Shaping a nanobody against a DUF218 protein

A leucine with its backbone open to hydrogen bonding marks this site on a DUF218 domain-containing protein from Cytophagales. It lies in a short strand, with loops and helices supplying both nonpolar and charged side chains nearby. None of the nanobodies described here has been made or assayed; their structures and binding outcomes are all computed.

Target sequence: MRIILVLGSPNSNDGVLSEMAESRVKVCLSLYEKENTCIILTGGYGTHFNVTEKPHAFYLKEALLKNGIPESAILSLVESRHSVEDATESKSIIEEINPEEVLVVTSDYHLQRAKIIFSAVFSQSEIFKFIPASSEKVDSKILRPLLDHEKTAVKDLIENGVRF

Starting nanobody: EVQLLESGGGEVQPGGSLRLSCAASGFTFSDHSMSWYRQAPGKQREWVSTIGNRGFIEYAESVKGRFTISRDNAKNTLYLQMSSLRAEDTAVYYCAKPKLQDIRINRPSFMYWGQGTLVTVKP

Predicted complex (target, then binder):
Amino acid sequence: MRIILVLGSPNSNDGVLSEMAESRVKVCLSLYEKENTCIILTGGYGTHFNVTEKPHAFYLKEALLKNGIPESAILSLVESRHSVEDATESKSIIEEINPEEVLVVTSDYHLQRAKIIFSAVFSQSEIFKFIPASSEKVDSKILRPLLDHEKTAVKDLIENGVRF
Amino acid sequence: EVQLLESGGGEVQPGGSLRLSCAASGFTFSDHSMSWYRQAPGKQREWVSTIGNRGFIEYAESVKGRFTISRDNAKNTLYLQMSSLRAEDTAVYYCAKPKLQDIRINRPSFMYWGQGTLVTVKP
């Protein structure tokens, strides 16, 4: 059995998924194998992340269900508040299931930071594969600050380690 | 040890109402999502409703508008108010808690279960 772990991103105040989140959903759909796959969705609440009554992961679940993923395939909604919690709050689920592989789906610009964080949280494990979702269609005014943030955040992680 | 004790089941006429309770112990109740499931004779156990620790609520389509889930964190108690009951609601009703802390799990094998309480809706 394999796990697809879809990392969350900010949604609108009305619970509308961003272009980045929709791209991650599309990658998850392309990776899904009906009899061999379970899905973990991350993202809870936060002032600059999700201010609605439902966790961000719920909106990812709705998008997957609408596209034909059965509810039984969606294993868990992880209410993480940031990228480190995506890993730490999913750790016990992943360890209990003991899957053959975990496909971590996130946006292409976030991959490096995700790899650093997951390597720190999980023992050096070859079961993790990091799968990019294209940010090609994201407006450059939205994308540029995300790229700048990732550069700064990655530098900090390399110099100072993951803060738990 | 996690313990879940359901009560409030019984026999009721069609269109009637019942309120189920689930007394919980052995964990920090307010930190966890709680669910109701049911199992009709000869059928698989099916999800009825979930209430999150922050107030998020979901219902199965078959019970929407008729059942109300609630919780009292001060009393460590989960409730299911059932109204407009129908013959197809006849089942053993189970209180359920996810085995993994602070995570909602949509898989029955990852739940702690109560003993169940029987609800019978007479024809």

Numbering runs sequentially along each chain and follows no antibody scheme. In the nanobody's CDR2, R54 rests against target Y45, F56 lies against target K54, P55 and F58, and E58 forms a salt bridge with target K61. In CDR3, R104 and N106 pair their backbones with target L77 and L75, respectively, while R107 touches target L75 and F110 touches target E96. Each mutant is built on the best design so far, called the incumbent, and compared with it.

Carrying E58→A, the complex is predicted to be less stable than the incumbent's. Alanine cannot keep the salt bridge with target K61, which suggests that this attraction outweighs any repulsion from nearby target E71. The mutant has no reliable modelled position and is set aside.

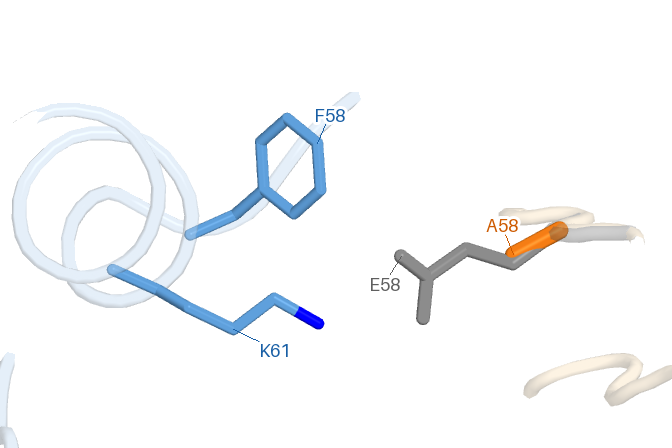
E58→A beside target F58 and K61, with the old side chain gray, the new one orange and target residues blue. Each close-up shows one of several predicted models, with close polar atoms joined by dashes; some don't hold up in repeat predictions, and the text doesn't count them.

Compared with the incumbent, the binder carrying F56→E shows a loss of predicted affinity. Its contacts are uncertain, but a carboxylate is probably a poor substitute for a ring that covers target P55, F58 and K54, even with that lysine's charge nearby. Phenylalanine stays.

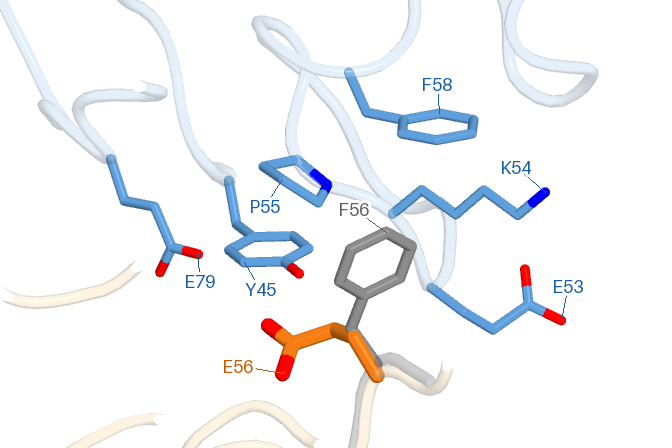
F56→E with target K54, P55 and F58.

For I103→L + N106→T, the computed verdict is worse binding. In the incumbent, I103 only grazes the target strand and E89, while N106 bonds to target L75 through its backbone. The mutant cannot be placed with confidence, so the cause is unclear, and neither mutation is kept.

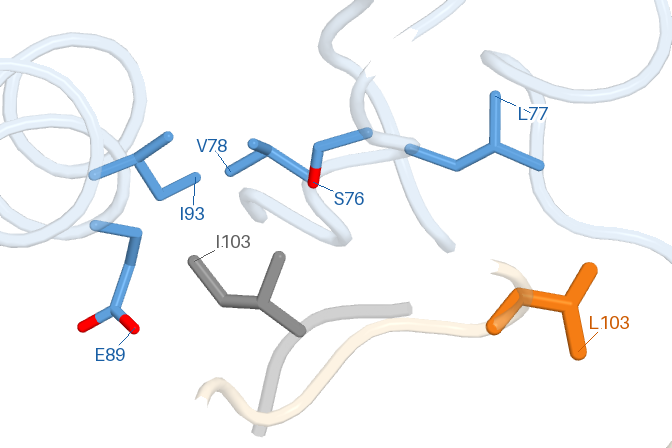
I103→L with target S76, L77, V78 and E89.

Of the incumbent and the E58→P mutant, the better predicted binder is the incumbent. Proline, like alanine, removes the charge that pairs with target K61, and it also constrains the backbone. No dependable structure emerges, but both substitutions point to the value of the salt bridge.

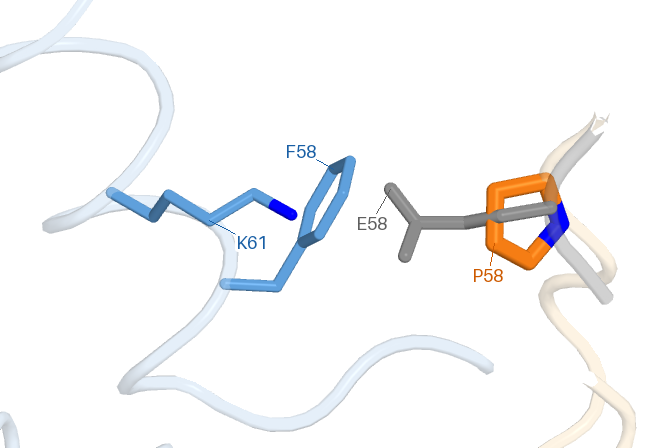
E58→P with target F58 and K61.

Against the target, the D102→I mutant is predicted to perform better than the incumbent, and it takes over. The CDR3 aspartate has no steady partner, whereas isoleucine settles against target V78. Binder I105 also gains contact with target L75, although R104 loses its backbone bond to target L77. Matching a nonpolar side chain to the valine plausibly repays that loss.

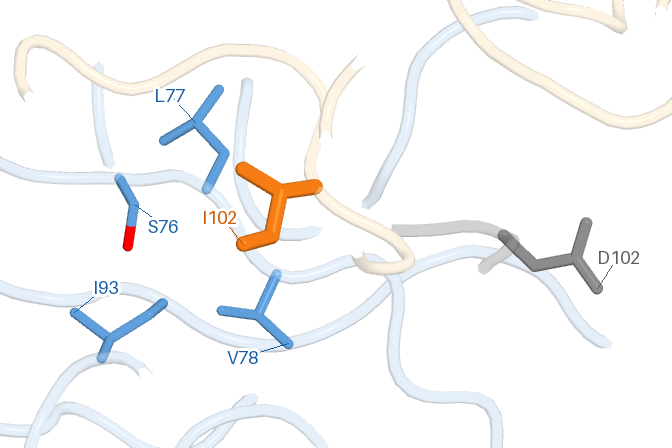
D102→I with target S76, L77, V78 and I93.

Set against the new incumbent, the F56→Y + E58→K mutant is expected to bind far more weakly, and is dropped. Lysine replaces the partner of target K61 with a like charge, while tyrosine adds a hydroxyl to the ring beside target P55 and F58. The charge reversal is a natural suspect, but the mutant's placement is uncertain and the two effects cannot be separated.

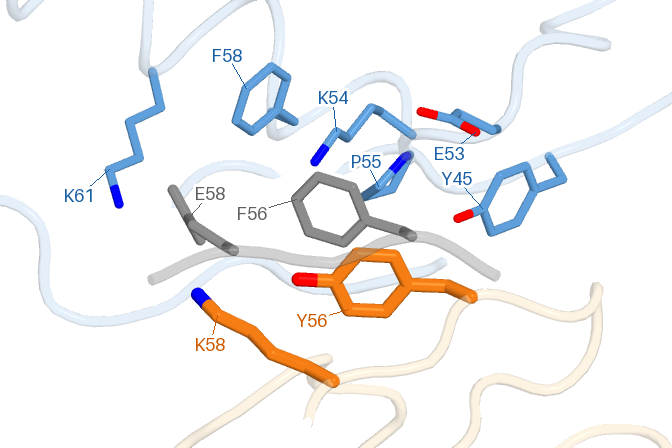
F56→Y + E58→K with target K54, P55, F58 and K61.

With R54→I, the modelled complex appears far less stable than the incumbent's, so arginine remains. Its long side chain and flat charged tip suit an aromatic partner such as target Y45. A short, branched isoleucine may be unable to reach that ring, though there is no trustworthy structure to confirm this.

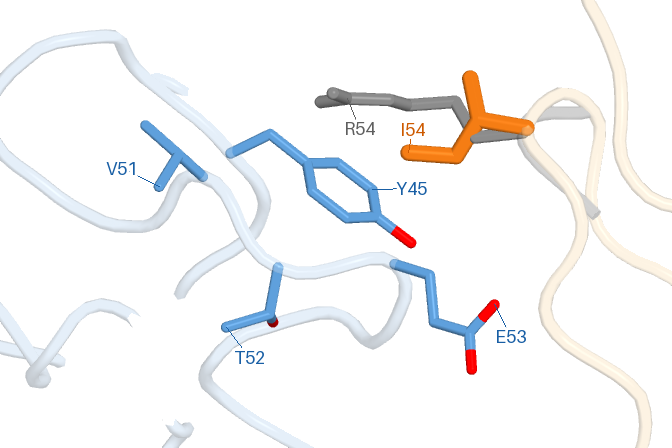
R54→I with target Y45, V51, T52 and E53.

Relative to the incumbent, the binder carrying Q101→R + F110→Y gains predicted affinity, and both CDR3 mutations go forward. Arginine keeps the glutamine's backbone pairing with target E79, adds a salt bridge to E85 and hydrogen bonds to E79 and E89, and lies against R81 despite their shared charge. Tyrosine preserves the ring's contacts with target S92, I93 and E96 while adding hydrogen bonds to all three. Elsewhere, binder S33 bonds to target E79, and I105 leaves target L75. Both mutations add polar contacts, so either could account for the gain.

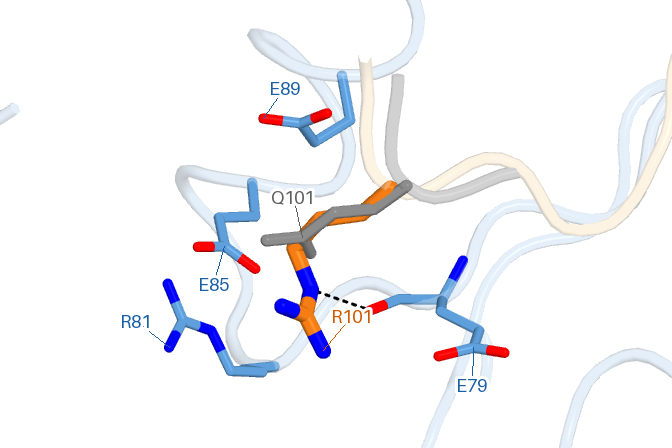
Q101→R with target E79, R81, E85 and E89.

For I105→Y, the computed verdict is improved binding, and the mutant becomes the incumbent. Isoleucine touches target S76 and I93; tyrosine keeps both, extends to L75 and E96, and hydrogen bonds to E96. A large ring with a polar tip seems well matched to this space between strand and helix. Neighboring R104 also gains hydrogen bonds to target I74, S76 and L77, although a few contacts lapse, including that of binder S33.

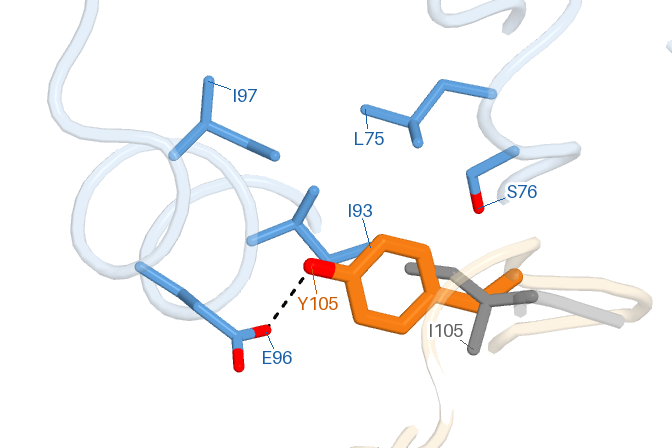
I105→Y with target L75, S76, I93 and E96.

Between the incumbent and the I103→L + N106→Y mutant, the predictions favor the incumbent by a wide margin. Leucine retains contact with target L77 and E79 but loses P55. Tyrosine still touches target L75, yet the asparagine's hydrogen bonds to the I74 and L75 backbone disappear, as do those from R104 to target I74 and L77. This loosening along the strand probably outweighs a new salt bridge from R107 to target E96, though neither mutation can be blamed alone.

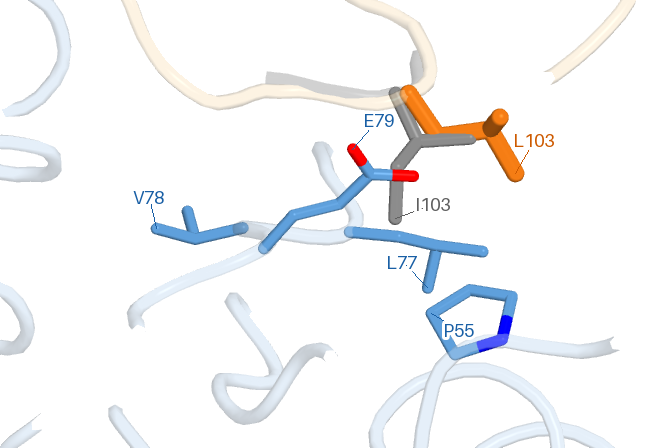
I103→L with target P55, L77, V78 and E79.

Against the target, the I102→M + I103→P mutant is predicted to perform far worse than the incumbent, and is discarded. In this comparison the incumbent's I102 makes only glancing contacts, while I103 pairs its backbone with target L77. Proline lacks an amide hydrogen and could disrupt that pairing. The mutant's arrangement is unresolved, however, and methionine may contribute too.

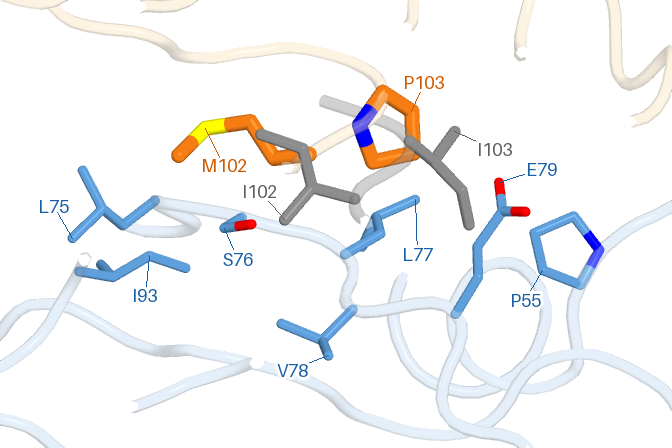
I102→M + I103→P with target P55, L77, V78 and E79.

Set beside the incumbent, the Y59→K + I103→Y mutant is expected to bind more tightly, and both mutations are kept. Binder position 59, in CDR2, has no steady target contact in either form. Y103 touches target P55, L77 and E79 and pairs with the L77 backbone, just as isoleucine does. Nearby, binder L100 gains target I93 and F56 trades target P55 for E53, while R101 and R104 each lose a hydrogen bond. These mixed shifts do not clearly explain the gain.

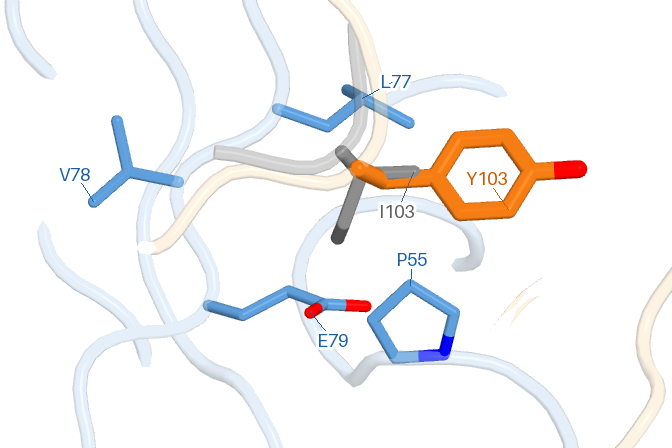
I103→Y with target P55, L77, V78 and E79.

Carrying F56→Y + R104→H, the modelled complex appears far less stable than the incumbent's, and neither mutation survives. Histidine keeps the backbone bonds to target S76 and L77 but gives up the arginine's salt bridge with E71. Tyrosine holds target K54 and F58 but loses E53. The missing salt bridge is a plausible cause, yet F56→Y appears in both this losing pair and an earlier one, so it may share the blame.

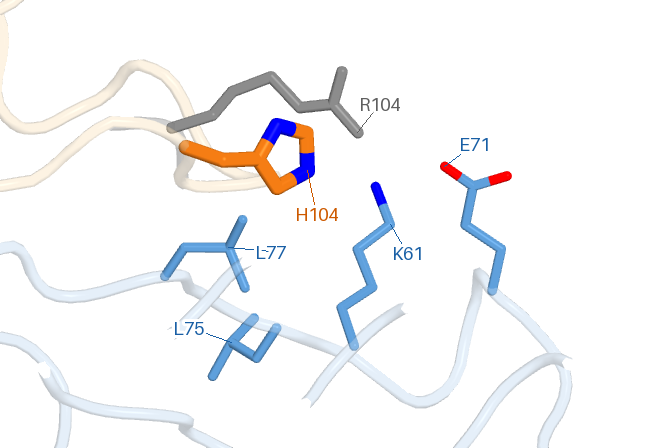
R104→H with target K61, E71, L75 and L77.

Compared with the incumbent, the binder carrying Y105→I loses predicted affinity. This reversion keeps contact with target I93 and picks up S76, but surrenders L75 and the hydrogen bond to E96. Binder Y110 bonds to E96 instead, while R104 loses its backbone bonds to target S76 and L77. Tyrosine stays at 105, where it seems to support its neighbor as well as make its own contacts.

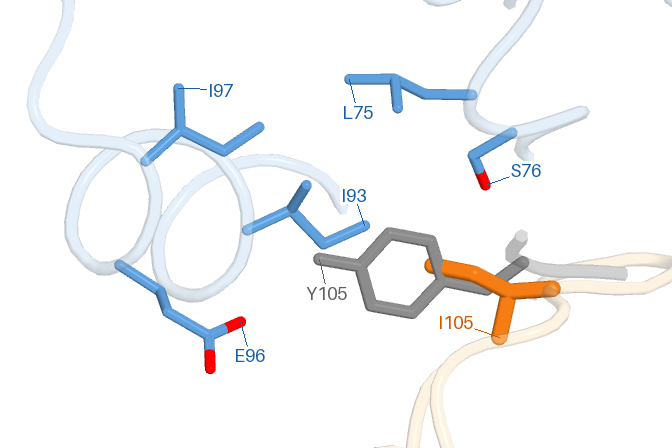
Y105→I with target L75, S76, I93 and E96.

For I102→L, the computed verdict is far worse binding, and the incumbent stands. Leucine still touches target V78 and even adds I93, but R104 loses its backbone bonds to target S76 and L77. The altered branching may displace the loop. That is a partial explanation at best, since the favorable D102→I also costs the L77 bond.

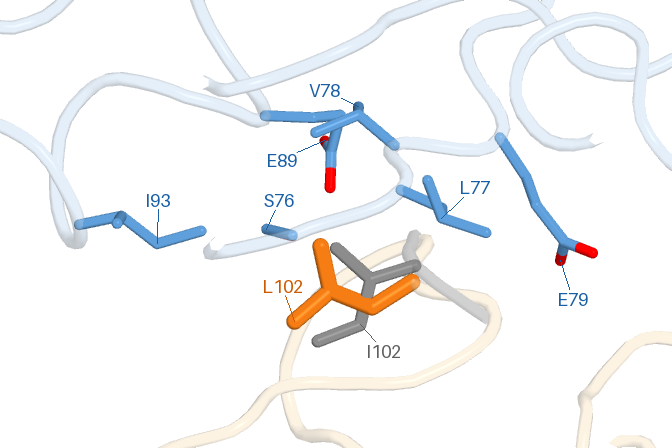
I102→L with target S76, L77, V78 and I93.

The best design overall carries Y59→K + Q101→R + D102→I + I103→Y + I105→Y + F110→Y. It is predicted to bind far better than the starting nanobody, and its interface is modelled with confidence.

Final nanobody: EVQLLESGGGEVQPGGSLRLSCAASGFTFSDHSMSWYRQAPGKQREWVSTIGNRGFIEKAESVKGRFTISRDNAKNTLYLQMSSLRAEDTAVYYCAKPKLRIYRYNRPSYMYWGQGTLVTVKP

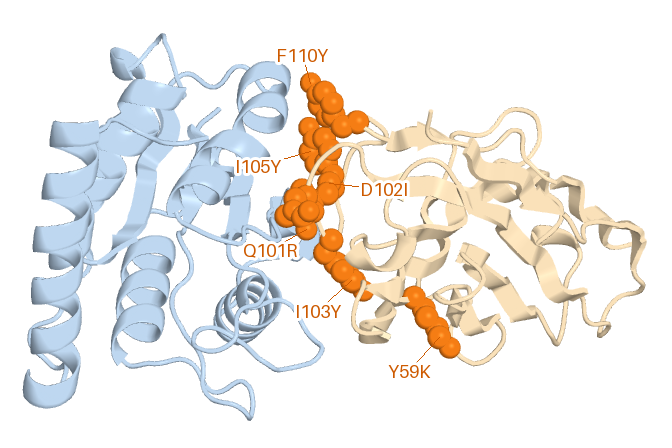
The whole final complex, with the target pale blue, the binder pale orange and side chains that differ from the start as orange spheres.

For this target, the predictions favor a CDR3 that runs alongside the strand, with binder positions 101, 103, 104 and 106 pairing backbone to backbone with target E79, L77 and L75. The clearest side-chain preferences are isoleucine at 102, against target V78, and tyrosine at 105, spanning target L75, I93 and E96. Arginines at 101 and 104, tyrosines at 103 and 110, and asparagine at 106 also fit, though the evidence comes only from paired mutations. In CDR2, the predictions favor arginine at 54 against target Y45, phenylalanine at 56 against target K54 and F58, and glutamate at 58 opposite target K61. They disfavor removing that salt bridge, placing an acid at binder 56 or 102, using isoleucine at 54, or making even the modest change to leucine at 102.